# Side-chain swaps in a nanobody against proteasome subunit beta type-4

The target was the probable proteasome subunit beta type-4 from Dikarya, possibly one domain of it.

Target sequence: MDIVLGIRVEDCTLVATSKAATRGISVLKDTDDKTRQLNSHNLMAYSGEAGDTVQFAEYIQANTQLYTMRENDTELSPKATASFVRNQLATSIRSRKPYQVNVLLAGYDTNTGKPSLNWIDYLGTQVELPYAAHGYAGFYCTSLLDKHYKKGMNFEDGLDLLKKCIKELETRMPIDFKGCYIKVVDKEGIKLVE

Starting nanobody, numbered sequentially: DVQLVESGGGLVQPGGSLRLSCAASGFTLSSYDVGWFRQAPGKEREFIGSIDSVGGSKFYAVSEKGRFTISRDNSKNTLYLQMNSLRPEDTAVYYCAAPVIRSGLLRVYWGQGTLVTVSS

Computed backbone of the complex, before any changes:
Amino acid sequence: MDIVLGIRVEDCTLVATSKAATRGISVLKDTDDKTRQLNSHNLMAYSGEAGDTVQFAEYIQANTQLYTMRENDTELSPKATASFVRNQLATSIRSRKPYQVNVLLAGYDTNTGKPSLNWIDYLGTQVELPYAAHGYAGFYCTSLLDKHYKKGMNFEDGLDLLKKCIKELETRMPIDFKGCYIKVVDKEGIKLVE
Amino acid sequence: DVQLVESGGGLVQPGGSLRLSCAASGFTLSSYDVGWFRQAPGKEREFIGSIDSVGGSKFYAVSEKGRFTISRDNSKNTLYLQMNSLRPEDTAVYYCAAPVIRSGLLRVYWGQGTLVTVSS
Repeated sequence: MDIVLGIRVEDCTLVATSKAATRGISVLKDTDDKTRQLNSHNLMAYSGEAGDTVQFAEYIQANTQLYTMRENDTELSPKATASFVRNQLATSIRSRKPYQVNVLLAGYDTNTGKPSLNWIDYLGTQVELPYAAHGYAGFYCTSLLDKHYKKGMNFEDGLDLLKKCIKELETRMPIDFKGCYIKVVDKEGIKLVE
Repeated sequence: DVQLVESGGGLVQPGGSLRLSCAASGFTLSSYDVGWFRQAPGKEREFIGSIDSVGGSKFYAVSEKGRFTISRDNSKNTLYLQMNSLRPEDTAVYYCAAPVIRSGLLRVYWGQGTLVTVSS
């Protein structure tokens, strides 16, 4: 059971991902990082079928890194990265064994100075959103986000709101997800916050 | 237009079974996580369980402990709740819900509810 939750604010995009890797009711580890850095300013968070998530993330990372090498260290923009990921999932759904993976893409476009948050599902649906979730987080966090999210929020406001969402999930969810990693993507790149 | 419509509620005796349906329109059910909630008189709405969009993983509130089963039929765009071994404390209005993207926002949509009464 994965938590994947994102908030885009004025100067950055924040992502929270659950640390637990589980099989049934057993926690196999509590240090599972459900994100993959694609380049300096694009971070992919993922949930879905075990094995598929890591395989897909490695595939996307390899291709985005190859693009950077081939294009004289020019990195894909967040929008171009999202389009590439969406296309791979849209192609995958028509294959014999589709990737069962949902993602959030947190980005910062260094040319426009704008953060981004792209929600992409395993069917190839893509939407840029101010806040987004996959899985259980959507039921418990969406109304809290609707109530408290406001245009003009900064990093501290977004982090506070994200922590409120994590607290709500800790109270409501039927399993112990062992907390979350919180990462930020801003003009300086990708950092672990907690 | 996103719409969720519950049906199948009614009066049932303790120990009985009931199957609820939630017909979805205006969105593809398999694209979103969907769940069941209930609200007993004078209480807050509580989570019963959900099914994930990808992989179809199911999650249940601890209080349900094997009595209820969630399923979906993607060809009918319908979510189901099978309730067994019903007790008087299961008397409530039952709702389905989905966080669906519309007009650039992720929002939770609710059905109107269907009443389940477990008498005696």

All structures and effects on binding were computed rather than measured, and may be mistaken.

Design 1. Valine in place of Ser53 and phenylalanine in place of Lys58, both in the binder's CDR2, ranked worse than the starting template. Ser53 had hydrogen-bonded to target Asn102, while Lys58 had no steady partner. Valine lacks the hydroxyl for that bond, a plausible cost, although the variant could not be placed reliably.

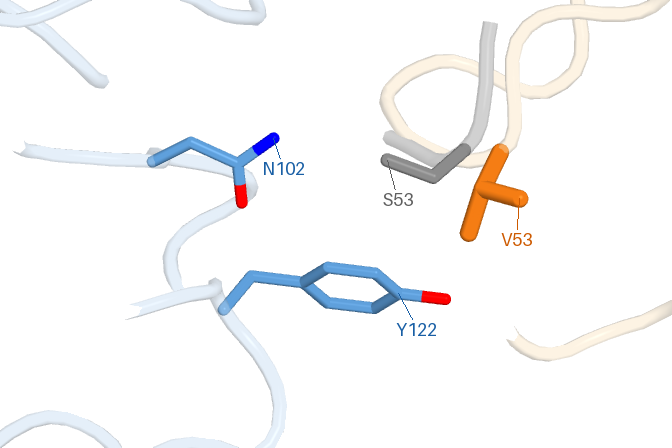
Valine (orange) in place of Ser53 (gray), with target Asn102 and Tyr122 (blue). The close-ups each come from a single predicted structure, whose polar contacts are dashed; the text follows the consensus of the predictions, so the two can differ.

Design 2. With aspartate in place of Ser30, tyrosine in place of Ser53 and glycine in place of Leu105, the nanobody ranked far worse. The original residues, one from each CDR, had met target Tyr122, Asn102 and Pro130, respectively. No dependable pose emerged to show which change mattered.

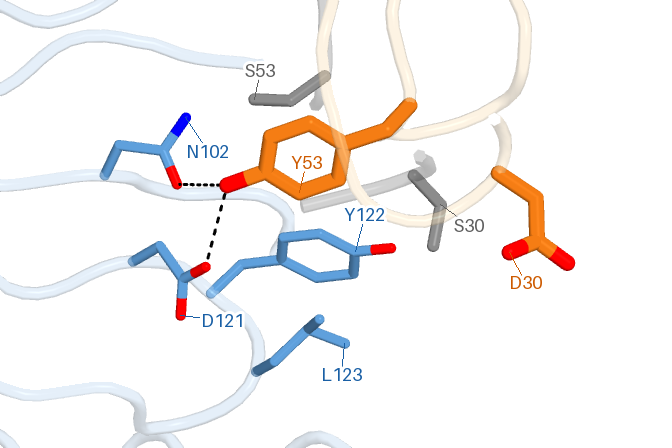
Tyrosine at binder position 53 and aspartate at 30, with target Asn102 and Tyr122.

Design 3. Phenylalanine in place of both Ser31 and Leu105, plus valine in place of Ala98, ranked far worse. Ser31 and Ala98 had only grazed the target, and Leu105 had rested on its Pro130. All three swaps added bulk, but with the pose uncertain, crowding was only a guess.

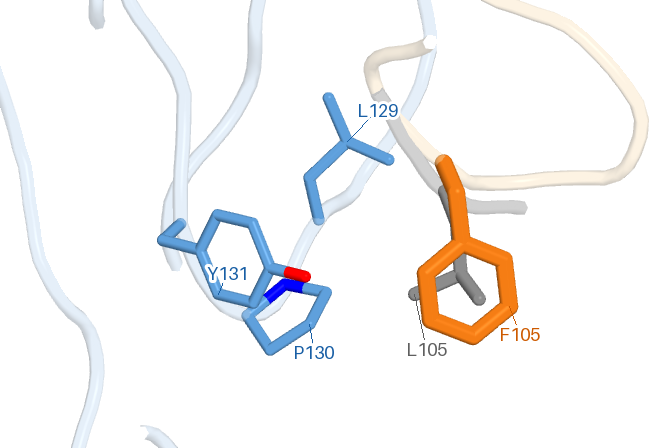
Phenylalanine in place of Leu105, with target Leu129, Pro130 and Tyr131.

Design 4. Alanine in place of Ser31, serine in place of Val34 and glutamine in place of Leu106 ranked far better, and this became the template. In CDR3, Leu106 had packed against target Ala132; glutamine instead hydrogen-bonded to the backbone of target Ala133 and lay against Thr142, which binder Val108 released. Both CDR1 positions stayed marginal. An amide can satisfy a backbone group as leucine cannot, so glutamine was a likely contributor, though never tested alone.

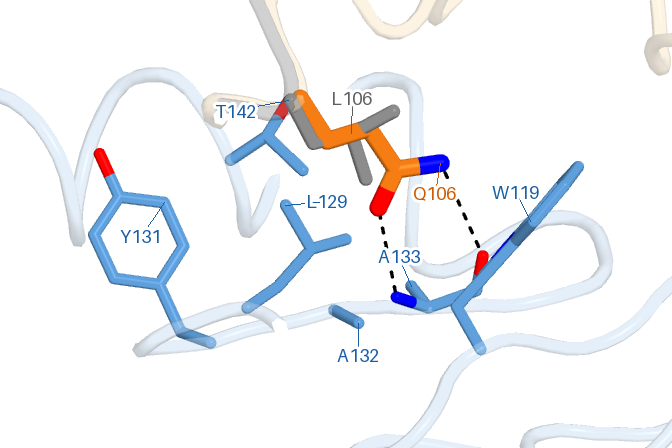
Glutamine in place of Leu106, with target Ala132, Ala133 and Thr142.

Design 5. Putting asparagine in place of Val54 and valine in place of Phe59 gave a design that ranked worse. Position 54 kept target Gln100 and Tyr122 but lost Asn102. The Phe59 ring had covered target Met1, Tyr136, Pro174 and Ile175, whereas valine reached only Met1. Less nonpolar surface in CDR2 may have been the cost.

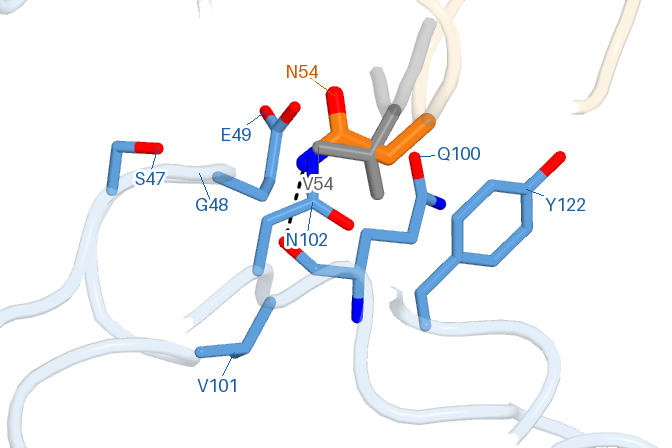
Asparagine in place of Val54, with target Gln100, Asn102 and Tyr122.

Design 6. Phenylalanine in place of Tyr32, tyrosine in place of Pro99 and valine in place of Ile101 ranked far worse. Position 32 left target Trp119, and 101 lost target Val127 and Leu129. Tyr99 gave up proline's contact with target Phe139 and bonded to the Ala133 backbone, while binder Gln106 lost its own bond there. The large ring may have displaced its CDR3 neighbors.

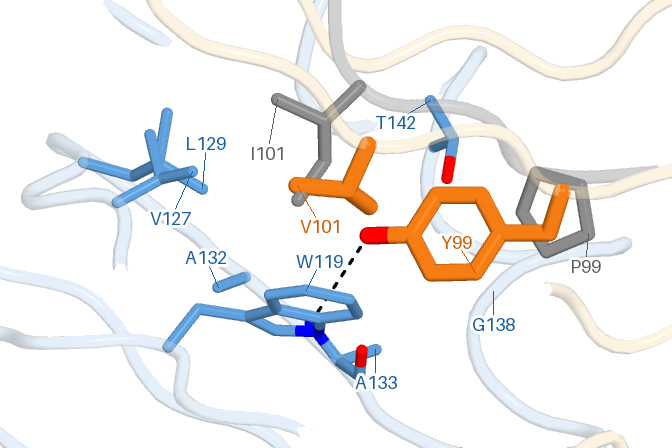
Tyrosine at binder position 99 and valine at 101, with target Trp119, Ala133 and Gly138.

Design 7. The pairing of glycine in place of Ser34 and methionine in place of Gln106 ranked worse. Position 34 still just brushed target Phe139. Methionine packed against target Trp119, Ala133 and Thr142, but the added packing apparently did not repay the lost hydrogen bond.

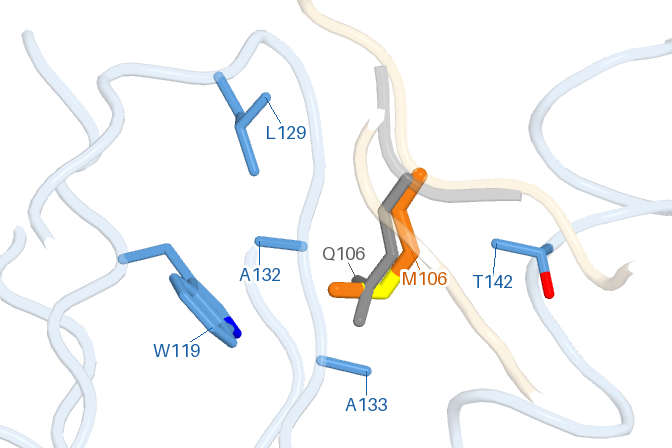
Methionine in place of Gln106, with target Trp119, Ala133 and Thr142.

Design 8. Carrying valine in place of Ser50 and phenylalanine in place of Gln106, this design ranked far worse. Valine sat on target Phe139 as serine had. Phenylalanine met target Trp119, Leu129 and Ala133 without the backbone bond, again suggesting that this spot preferred a polar partner.

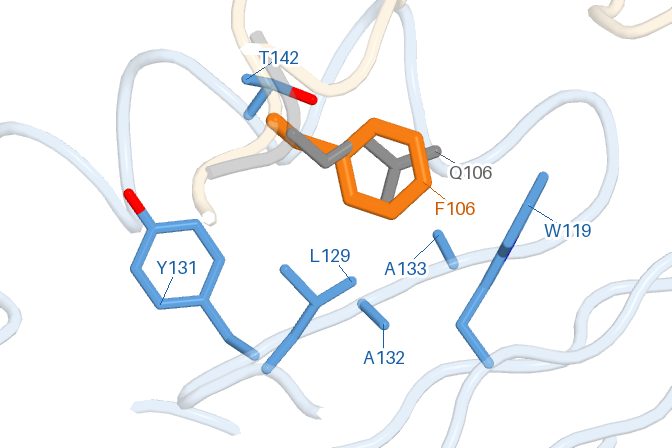
Phenylalanine in place of Gln106, with target Trp119, Leu129 and Ala133.

Design 9. Glutamate in place of Ser30, histidine in place of Gly55 and isoleucine in place of Gln106 ranked far worse. Gly55 had bonded through its backbone to target Gln100, and isoleucine could not supply glutamine's bond to target Ala133. The new pose was too uncertain to interpret.

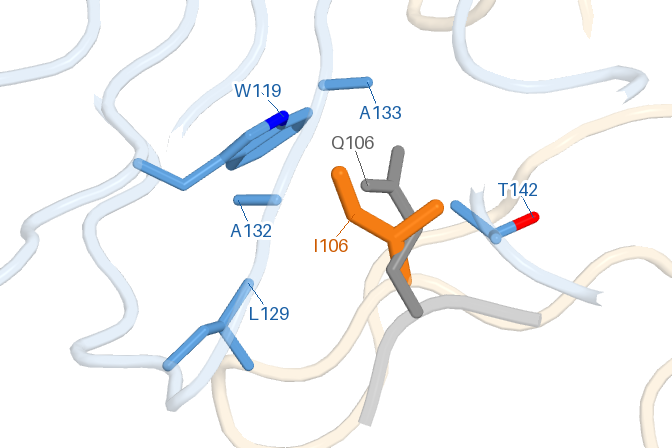
Isoleucine in place of Gln106, overlaid on the template's pose, with target Ala133 and Thr142.

Design 10. With isoleucine in place of Ser34, methionine in place of Leu105 and threonine in place of Gln106, the design ranked far worse. Leu105 had lain on target Pro130 and Tyr131. Threonine is polar but perhaps too short to reach target Ala133; there was no trustworthy pose to check.

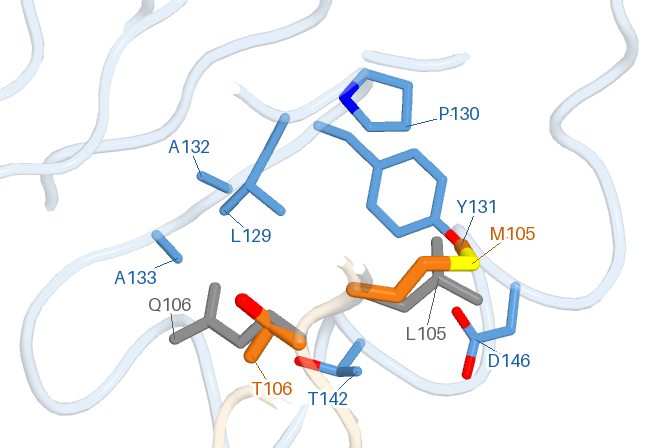
Threonine at binder position 106 and methionine at 105, with target Pro130, Tyr131 and Ala133.

Design 11. Alanine in place of both Ser34 and Gly55 ranked about the same, so the template stayed. Position 34 remained peripheral. Ala55 only skimmed target Glu49 and Gln100 and lost the backbone bond to Gln100, which therefore looked dispensable.

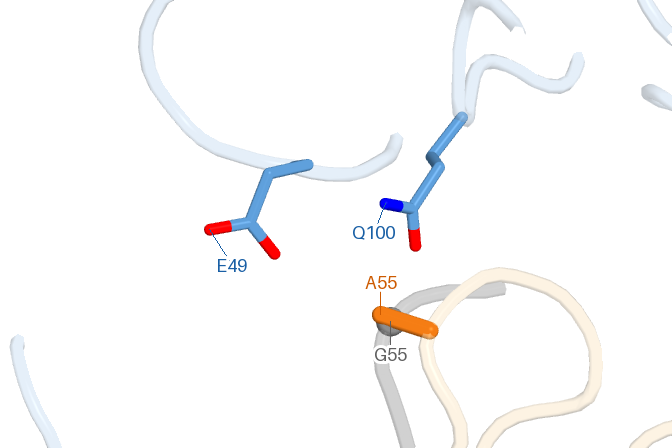
Alanine in place of Gly55, with target Glu49 and Gln100.

Design 12. Aspartate in place of Gly55, asparagine in place of Pro99 and phenylalanine in place of Leu105 together ranked worse. Aspartate brought a negative charge close to target Glu49. Asparagine loosened the packing on target Gly138 and Phe139, and phenylalanine kept target Pro130 but lost Tyr131. Repulsion and poorer packing could both have contributed.

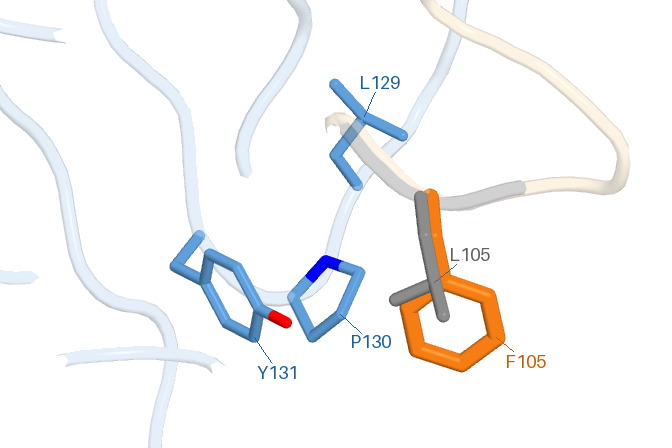
Phenylalanine in place of Leu105, with target Pro130 and Tyr131.

Design 13. Tyrosine in place of Phe59 and lysine in place of Arg107 left the ranking essentially unchanged and were not kept. Tyrosine retained only target Met1, and lysine lost arginine's salt bridge to target Asp146. The contacts did not explain why these losses were tolerated.

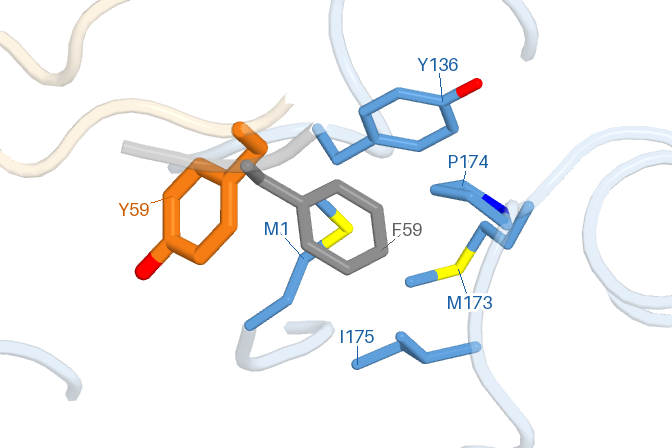
Tyrosine in place of Phe59, with target Met1, Tyr136, Pro174 and Ile175.

Design 14. In CDR1, lysine in place of Ala31 and glutamine in place of Asp33 ranked worse. Glutamine preserved aspartate's bond to the target Gly135 backbone and its packing on Phe139, while lysine found no steady partner. The cost may have been indirect, since binder Tyr32, Val54 and Val108 each lost packing.

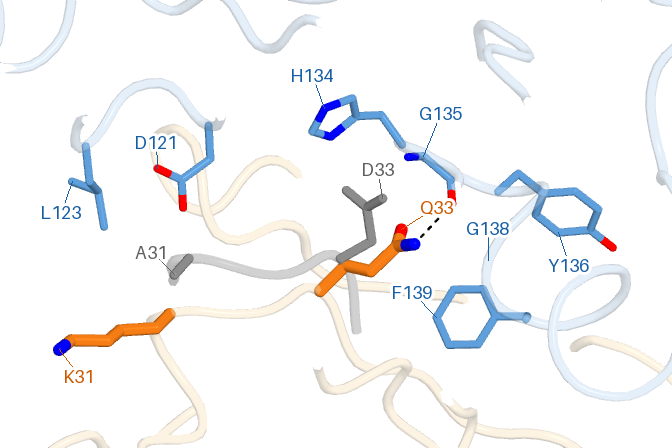
Glutamine at binder position 33 and lysine at 31, with target Asp121, Gly135 and Phe139.

Design 15. With arginine in place of Ser30 and valine in place of Ile101, the design ranked better and became the template. Ser30 had hardly touched target Tyr122 in the previous template; Arg30 restored the starting design's backbone hydrogen bond to it. The smaller valine still covered target Trp119, Val127 and Leu129. The restored bond may have helped, but neither swap was isolated.

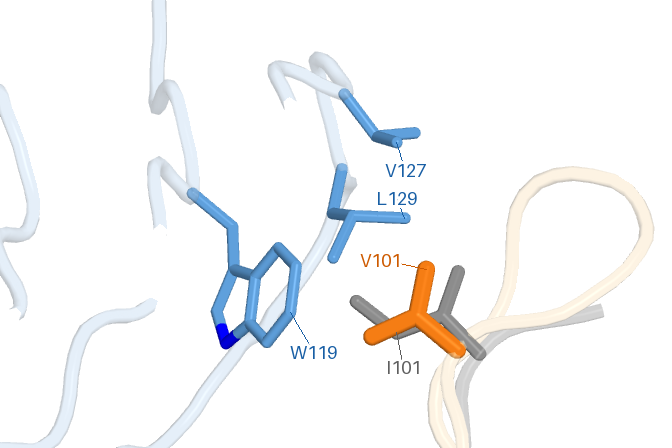
Valine in place of Ile101, with target Trp119, Val127 and Leu129.

Design 16. Lysine in place of Arg30, arginine in place of Tyr32 and glutamate in place of Arg107 ranked worse. Arg32 traded packing on target Trp119 for a salt bridge with Asp121. That apparently did not offset the other changes: Lys30 lost the bond to target Tyr122, and acidic Glu107 could not pair with target Asp146.

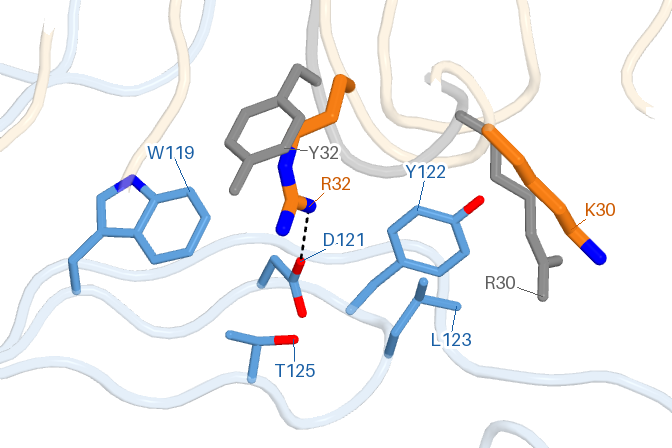
Arginine at binder position 32 and lysine at 30, with target Trp119, Asp121 and Tyr122.

Design 17. Combining alanine in place of Gly55 with leucine in place of Pro99 ranked worse. Leucine still packed on target Gly138 and Phe139, but binder positions 30, 53 and 55 lost their previous hydrogen bonds, with Ser53 switching to target Tyr122. Since Ala55 had been tolerated in design 11, losing proline's compact, rigid ring was the likelier cause.

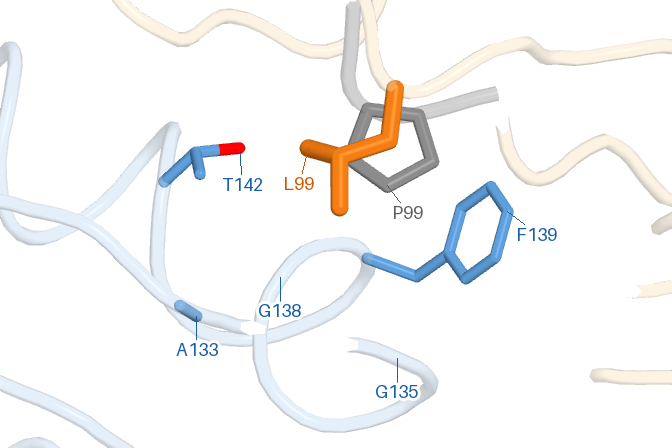
Leucine in place of Pro99, with target Gly138 and Phe139.

Design 18. Leucine in place of Val54, valine in place of Leu105 and serine in place of Arg107 ranked far worse. Leu54 added packing on target Val101 and Asn102, but the shortened CDR3 residues lost target Pro130 and the Asp146 salt bridge. Those losses may have outweighed any gain in CDR2.

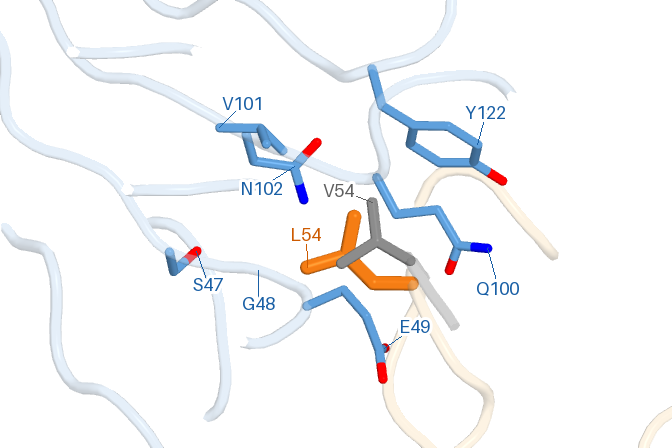
Leucine in place of Val54, with target Gly48, Gln100, Val101, Asn102 and Tyr122.

Design 15 was the best overall and ranked far better than the start, with a confidently predicted interface. It carried Ala31, Ser34 and Gln106 from design 4, plus Arg30 and Val101.

Final sequence: DVQLVESGGGLVQPGGSLRLSCAASGFTLRAYDSGWFRQAPGKEREFIGSIDSVGGSKFYAVSEKGRFTISRDNSKNTLYLQMNSLRPEDTAVYYCAAPVVRSGLQRVYWGQGTLVTVSS

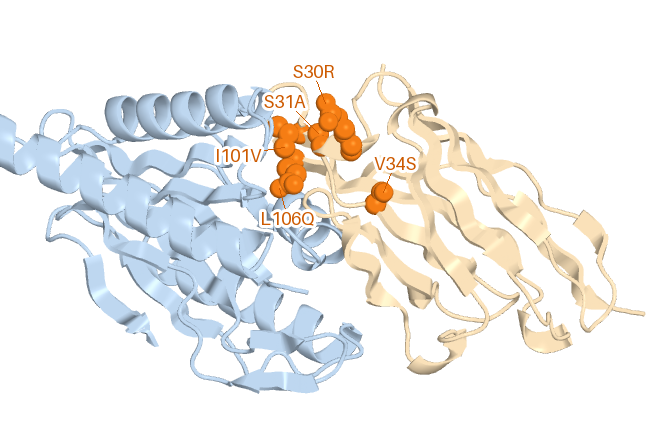
The final complex, with the target pale blue, the binder pale orange and the changed side chains as orange spheres.

The predictions favored a binder that surrounded target Phe139, using Asp33, Phe37, Ser50, Pro99 and Val108, and covered the hydrophobic patch around target Trp119 with Tyr32 and a branched aliphatic residue at 101. They most consistently favored glutamine at binder position 106, long and polar enough to bond to the target Ala133 backbone. The preferred design also kept Arg30 and Val54 at target Tyr122, Ser53 at target Asn102, an aromatic residue at 59 on target Met1, and Leu105 on target Pro130. Basic residues were preferred at binder position 107, and small ones were tolerated at 31, 34 and 55.

The predictions disfavored hydrophobic or short side chains at binder position 106, replacing Pro99, Ser53 or Leu105, and placing an acid beside target Glu49. Because every design combined swaps, each of these preferences remained an inference.